Mutating a minibinder against a DNA-deoxyinosine glycosylase

The surface this binder covers is a patchwork of loops and helix, with exposed methionine and isoleucine side chains, small polar residues and several arginines. It belongs to DNA-deoxyinosine glycosylase from Pseudomonadota, and the sequence here may be one domain of that protein.

Target sequence: MTRLHGLPPIENPEACALVLGSMPGGASLRAARYYAHPQNLFWTFMGDLVGASPVLPYDVRVQHLRDAGIALWDVIGACEREGSLDSAIRGAVANDFATFFATHTKLRAVLFNGATAETTFRRQLPDTIVPADVALVRLPSTSPANRSIPTETKRLAWRDALAAAGVRVRPLPPV

The starting minibinder, 63 residues long: KTIEDEFAEVLSNEHFLPFMFFYEDEYDEGGKVSDEATVKFAKSIKVSPETIEEALKIVEKYR

Predicted structure:
Amino acid sequence: MTRLHGLPPIENPEACALVLGSMPGGASLRAARYYAHPQNLFWTFMGDLVGASPVLPYDVRVQHLRDAGIALWDVIGACEREGSLDSAIRGAVANDFATFFATHTKLRAVLFNGATAETTFRRQLPDTIVPADVALVRLPSTSPANRSIPTETKRLAWRDALAAAGVRVRPLPPV
Amino acid sequence: KTIEDEFAEVLSNEHFLPFMFFYEDEYDEGGKVSDEATVKFAKSIKVSPETIEEALKIVEKYR
Repeated sequence: MTRLHGLPPIENPEACALVLGSMPGGASLRAARYYAHPQNLFWTFMGDLVGASPVLPYDVRVQHLRDAGIALWDVIGACEREGSLDSAIRGAVANDFATFFATHTKLRAVLFNGATAETTFRRQLPDTIVPADVALVRLPSTSPANRSIPTETKRLAWRDALAAAGVRVRPLPPV
Repeated sequence: KTIEDEFAEVLSNEHFLPFMFFYEDEYDEGGKVSDEATVKFAKSIKVSPETIEEALKIVEKYR
């Protein structure tokens, strides 16, 4: 059994939006980078919306997120795995959201990247952990495995949620 | 309703997160998720035969 730890949060104490995945995927764990799979749309959307373009070095993209008021984390902070990354995950433990919310008092929204993140959060954590004035919003997953929603529909949902949370988003070209 | 919501309806709390990790990783590697890989993984985490059949219906629906 090997204990796995998720990635540290990308954060700024002034963040107004917290984006949550359920836990890092295999490519992200191997790279120690959020949303490292080249077909994941997250960095495409952050490029379009806040200038964190996938053609930029990762640390530059991260700084664009911070400057935009976007924090990034996952629901699961630790779990157990036997052997390889392909083995079954056991004993999932959520991150310390009580401390995170206490230290990020400018948050206006938690944005779940996909249904798995929201379902995992609600199953692992009491409803009362989220401050009453913080909105909980499910967004369509940026994972390529989620094919039921067109990319442009996903991009617009991400834009609207970030803007509603107070992130200054770039204009999207007209259709 | 998303594919993730459909899996959440048939999988127990203890199986849901491991299965979704498997499903997304398998898709990332191969662009699809086979029945054989699904059965093998679900058995390895002790999903019941009845629940495996329901999961396979969802895999096929979104293939």

All structures and outcomes here are computed, not measured, so read every effect on binding as a prediction.

The binder's second helix supplies most of the starting contacts. Each design mutates the baseline, the best binder so far, and its mutations carry forward only if it ranks higher. Residues belong to the binder unless identified as the target's.

What do P18L and R63Q do to the starting design?

Prediction: The design ranks far lower. P18, in helix 2, only grazes target I89, as the terminal R63 does target R147, yet the mutant has no reliable modeled pose. Such light contacts do not explain the loss.

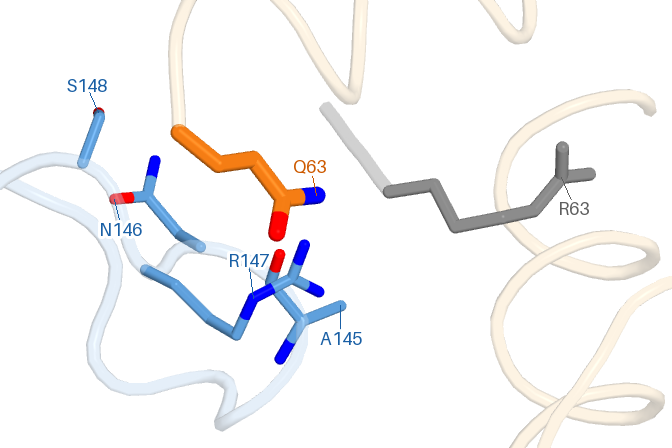
R63Q, overlaid on the baseline pose near target N146 and R147, with the old side chain gray, the new one orange and target residues blue. Dashes in these pictures mark polar contacts in a single prediction; only those that persist from model to model count as bonds in the text.

How do E4P, L17F and E29D fare together?

Prediction: Predicted affinity decreases sharply, and the binder's placement becomes uncertain. In the baseline, E4 hydrogen-bonds to target N146, L17 rests against target M23 and I76, and E29 brushes target R30. Proline may disturb helix 1, or phenylalanine may crowd the leucine's site.

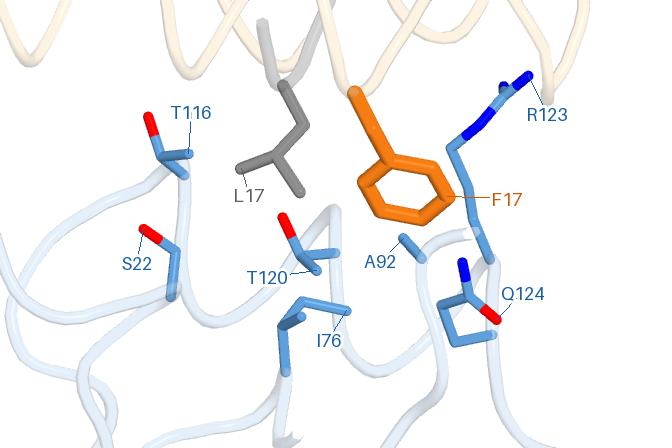
L17F among target I76, T116 and T120.

What about T2V with D28E?

Prediction: The pair is computed to be favorable and becomes the baseline. Near the N terminus, V2 adds glancing contacts with target S148 and I149, while E28 keeps the aspartate's packing and backbone hydrogen bond with target H37. Elsewhere, E24 gains a hydrogen bond to target S143, Y23 loses its packing on target A145, and D25 no longer sits close to target D86. Less repulsion between those two acids may contribute.

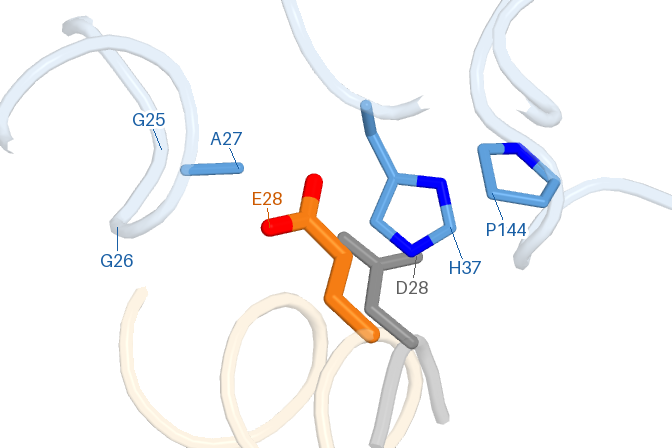
D28E beside target A27, H37 and P144.

What follows from K1L, E24Q and I45V?

Prediction: They are expected to reduce affinity greatly, and no dependable complex emerges. K1 has no lasting contact in the baseline, and I45 only skims target A88. E24, which bonds to target S143 and here loses its charge, is a plausible but unproven source of the drop.

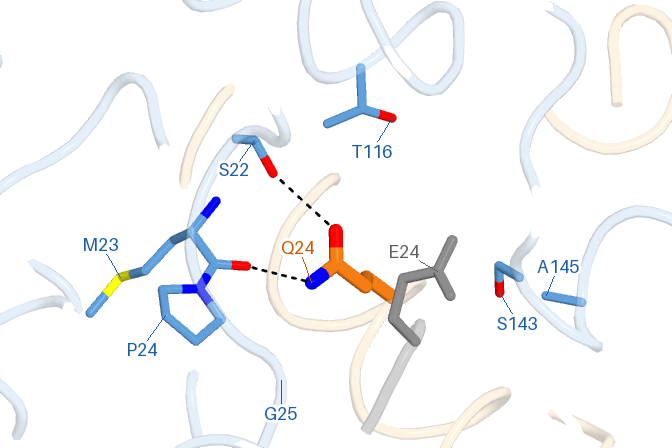
E24Q near target M23, P24 and S143.

How does the binder respond to E28R and Y62R?

Prediction: It is predicted to bind much more weakly, without a clear position on the target. Baseline E28 lies against target H37, and the backbone of Y62, in helix 4, bonds to target R147. Added positive charge may suit this arginine-bearing surface poorly.

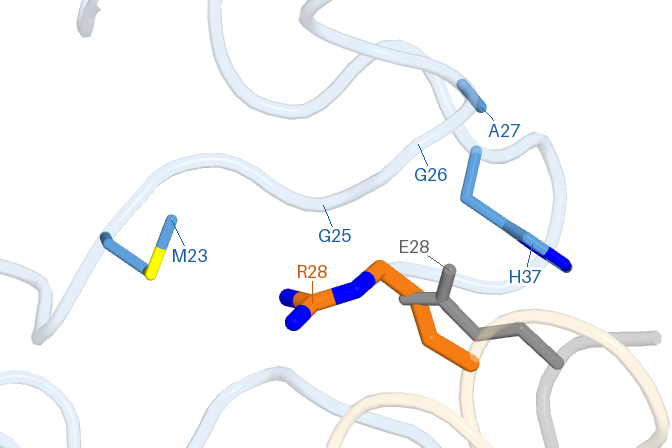
E28R beside target G26, A27 and H37.

Where do D5N and F22Y leave the design?

Prediction: It ranks far below the baseline, with its binding mode unresolved. D5, in helix 1, forms a salt bridge with target R138 that neutral asparagine cannot reproduce. F22 has no regular target partner, so the bridge is the more obvious suspect.

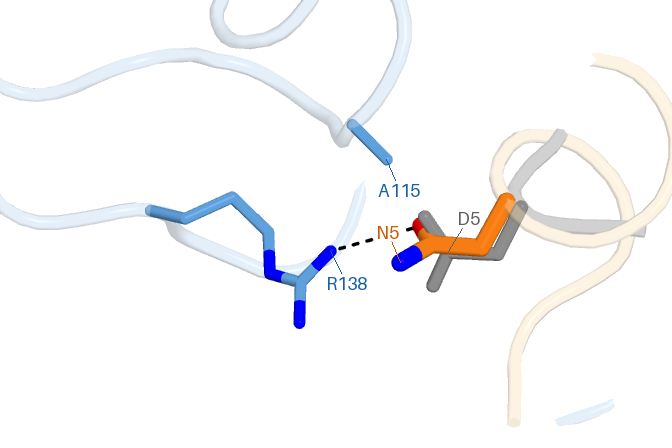
D5N with target A115 and R138.

What happens with E4Q and N13M?

Prediction: The combination is computed to be strongly unfavorable and yields no trustworthy pose. E4 and N13 hydrogen-bond to target N146 and R123, respectively. Glutamine removes a charge and methionine removes a polar amide, so either link could suffer.

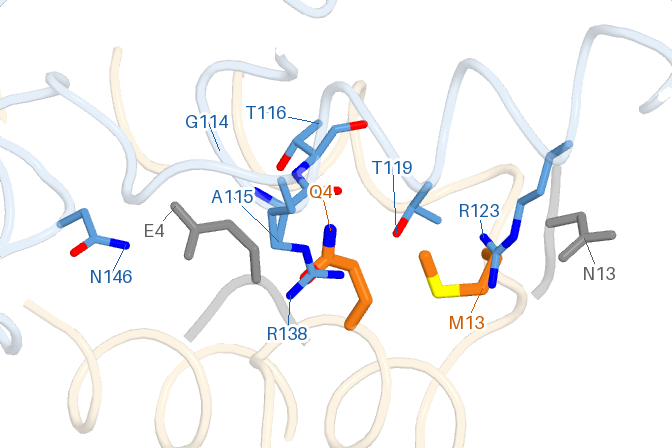
E4Q and N13M, overlaid on the baseline pose near target A115, R123 and N146.

What is the effect of F16H, M20N and Y62D?

Prediction: Predicted affinity falls steeply, and the binder finds no definite seat. In the baseline, F16 covers target T116 and T119, M20 also meets that T116, and Y62 bonds through its backbone to target R147. More polar residues at 16 and 20 probably weaken the packing against the threonine methyl groups, though Y62D may share the blame.

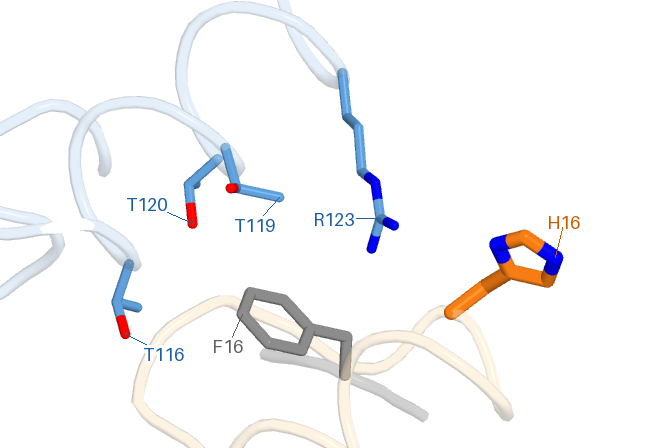
F16H, overlaid on the baseline pose by target T116, T119 and R123.

How do N13D, F21Q and I45V compare with the baseline?

Prediction: This design ranks higher, and all three mutations carry forward. D13 turns a hydrogen bond with target R123 into a salt bridge. Q21 gives up the ring's contacts with target R81 and I89, but stays against target M23 and adds a hydrogen bond to the backbone of target P24. V45 still just grazes target A88, and Y23 regains target A145. The new polar pairings plausibly drive the gain, but neither is tested alone.

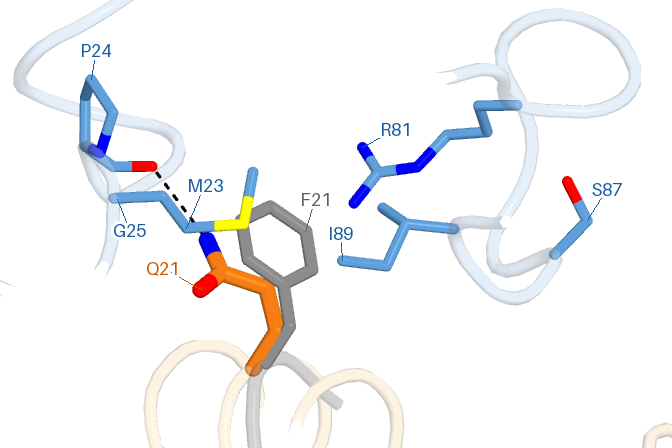
F21Q among target M23, P24, R81 and I89.

What do D25N and Y27F bring?

Prediction: Predicted affinity is about unchanged, so the baseline stays. D25 by now hydrogen-bonds to the backbone of target G26, whereas N25 makes only faint contacts. F27 remains against target A145 and R147 but loses the hydrogen bond to that arginine and the packing on target P144. Both hydrogen bonds appear dispensable here.

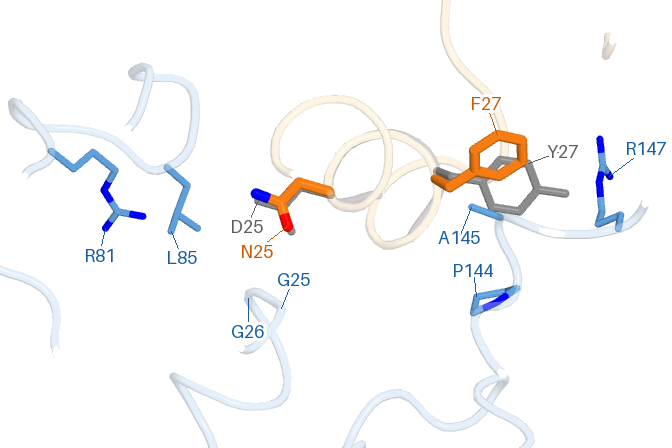
Y27F and D25N with target G26, A145 and R147.

And if Y27F is paired with E28G?

Prediction: The design ranks far lower. F27 keeps the tyrosine's packing without its hydrogen bond, while G28 keeps the backbone bond to target H37 but has no side chain to lay against it. Since Y27F is tolerated alongside D25N, glycine is the likelier cause, perhaps also by loosening helix 2.

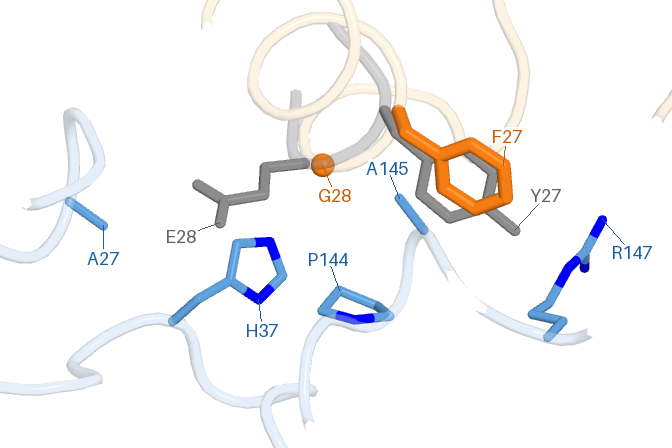
Y27F and E28G with target H37, P144 and R147.

What comes of A8G, E24D and Y27W?

Prediction: Much weaker binding is predicted, with no well-defined complex. In the baseline, A8 brushes target R123, E24 bonds to target S143, and Y27 lies on target P144, A145 and R147. Glycine could destabilize helix 1, aspartate could fall short of the serine, or tryptophan could be too bulky.

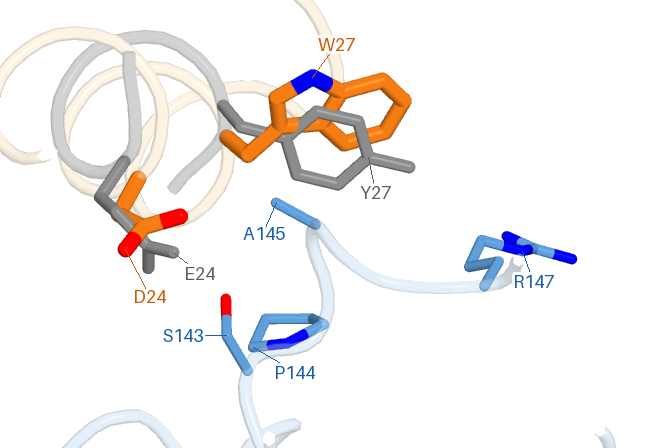
Y27W and E24D by target S143, P144 and R147.

How do E4M, D5N and V45P play out?

Prediction: A large reduction in affinity is expected, and the pose is uncertain. The first two mutations remove the acids that engage target N146 and R138. V45 hardly meets target A88, but proline there may distort helix 3.

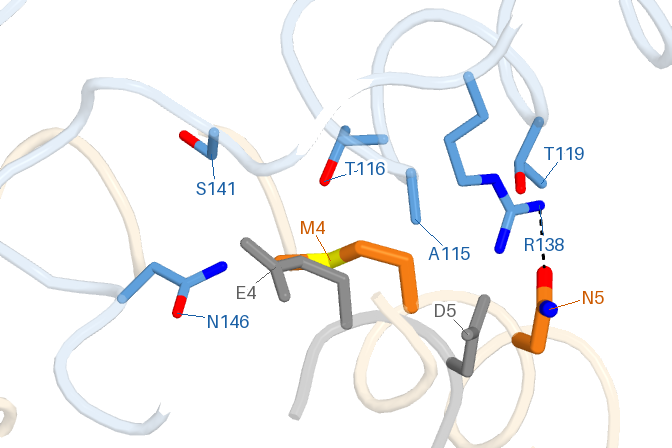
E4M and D5N near target A115, R138 and N146.

What if Q21F restores the original ring, alongside E28A?

Prediction: Predicted affinity decreases. F21 contacts target M23 and I89 but cannot make glutamine's bond to target P24. A28 still touches target H37, though its backbone hydrogen bond is gone. Either missing bond could account for the decline.

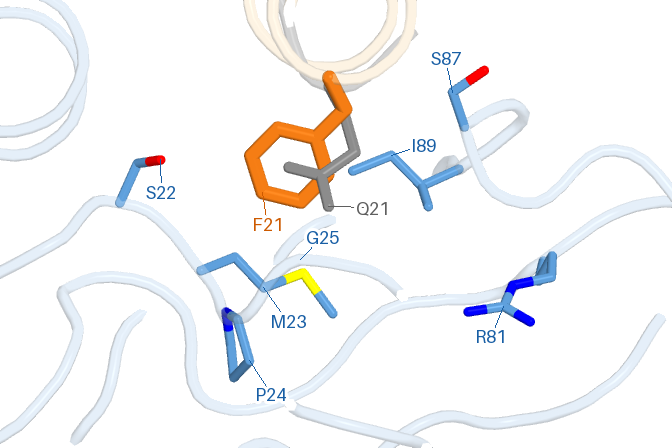
Q21F among target M23, P24 and I89.

Where does a design with E24R, Y27F and A42L land?

Prediction: It is predicted to bind more tightly and becomes the baseline. R24 exchanges the bond to target S143 for hydrogen bonds to the backbone of target M23 and P24, a natural role for a long side chain rich in donors. F27 preserves the ring's packing on target P144, A145 and R147, and L42, in helix 3, makes no persistent target contact. The arginine offers the most visible explanation, although its effect is not isolated.

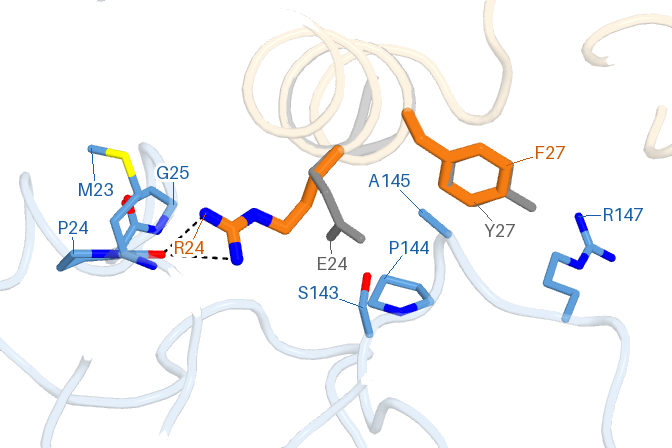
Y27F and E24R with target M23, P24, S143 and R147.

What do L17A, E28R and V45R change?

Prediction: They are computed to be highly unfavorable, leaving no credible placement. L17 now nestles against target I76 and I89, a hydrophobic contact that alanine would probably lose. The arginines also put bulk and charge near target H37 and A88, so several causes are possible.

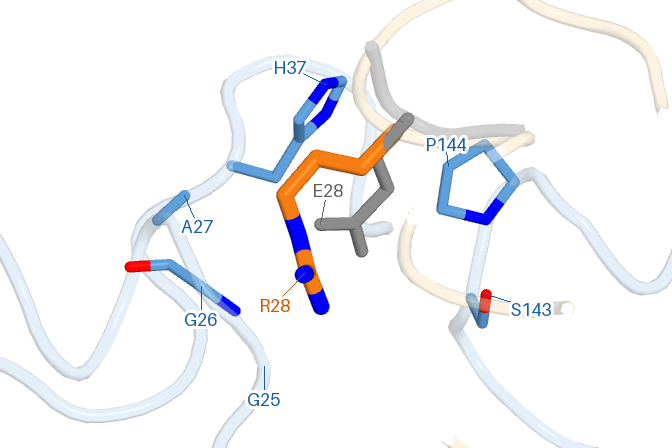
E28R, overlaid on the baseline pose near target H37, S143 and P144.

How about L17N, D25S and E28Q?

Prediction: This design ranks much lower, and its docking is unresolved. Asparagine puts a polar group where leucine meets the target's isoleucines. The other mutations alter the acids that contact target G26 and H37, and any of the three could contribute.

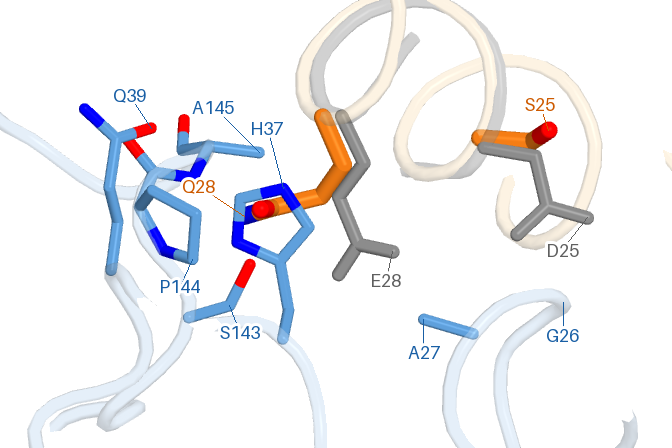
E28Q and D25S, overlaid on the baseline pose by target G26, A27 and H37.

What results from F27G, E29V and V45L?

Prediction: The set is expected to reduce affinity. G27 bonds through its backbone to target R147 but loses all the ring's packing, and V29 drops the salt bridge that E29 now makes with target R30. E4 and D25 also lose hydrogen bonds, and Y23 its packing. L45 sits more fully on target A88, and R24 and E28 gain contacts around target S143, but apparently these do not compensate.

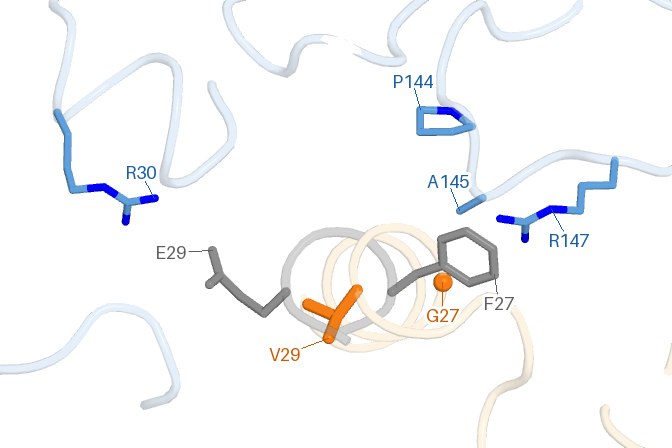
F27G and E29V with target R30, P144 and R147.

The best design overall ranks far above the start and has a well-defined predicted interface. It carries T2V, N13D, F21Q, E24R, Y27F, D28E, A42L and I45V.

Its sequence: KVIEDEFAEVLSDEHFLPFMQFYRDEFEEGGKVSDEATVKFLKSVKVSPETIEEALKIVEKYR

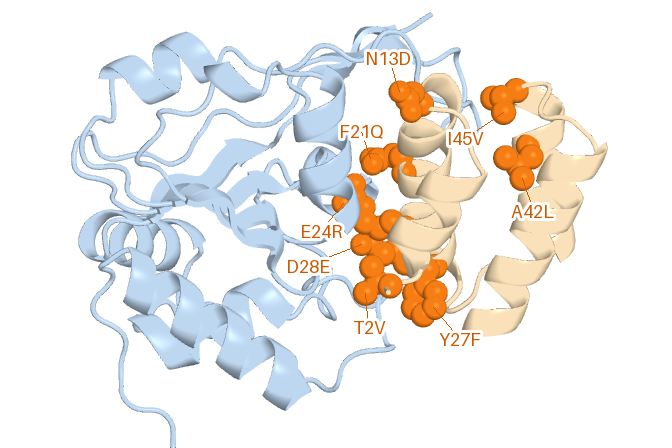
The whole final complex, with the target pale blue, the binder pale orange and side chains that differ from the start as orange spheres.

What does this target want from a binder? The predictions favor acids facing its arginines: D5, D13 and E29 pair with target R138, R123 and R30, respectively. They also favor glutamate at 4, by target N146, and at 28, against target H37. Along the target backbone at M23 and P24, they favor hydrogen-bond donors such as Q21 and R24.

Nonpolar side chains carry much of the remaining modeled interface: F16 and M20 on the target's threonines, L17 and P18 on its isoleucines, and F41 on target A88. Position 27 appears to need a ring against target P144, A145 and R147, but not a hydroxyl.

The predictions argue against new glycines or prolines in the helices, replacing L17, and removing the acids at 4, 5 or 28. Because every design changes several residues at once, these preferences are inferences from combinations of mutations.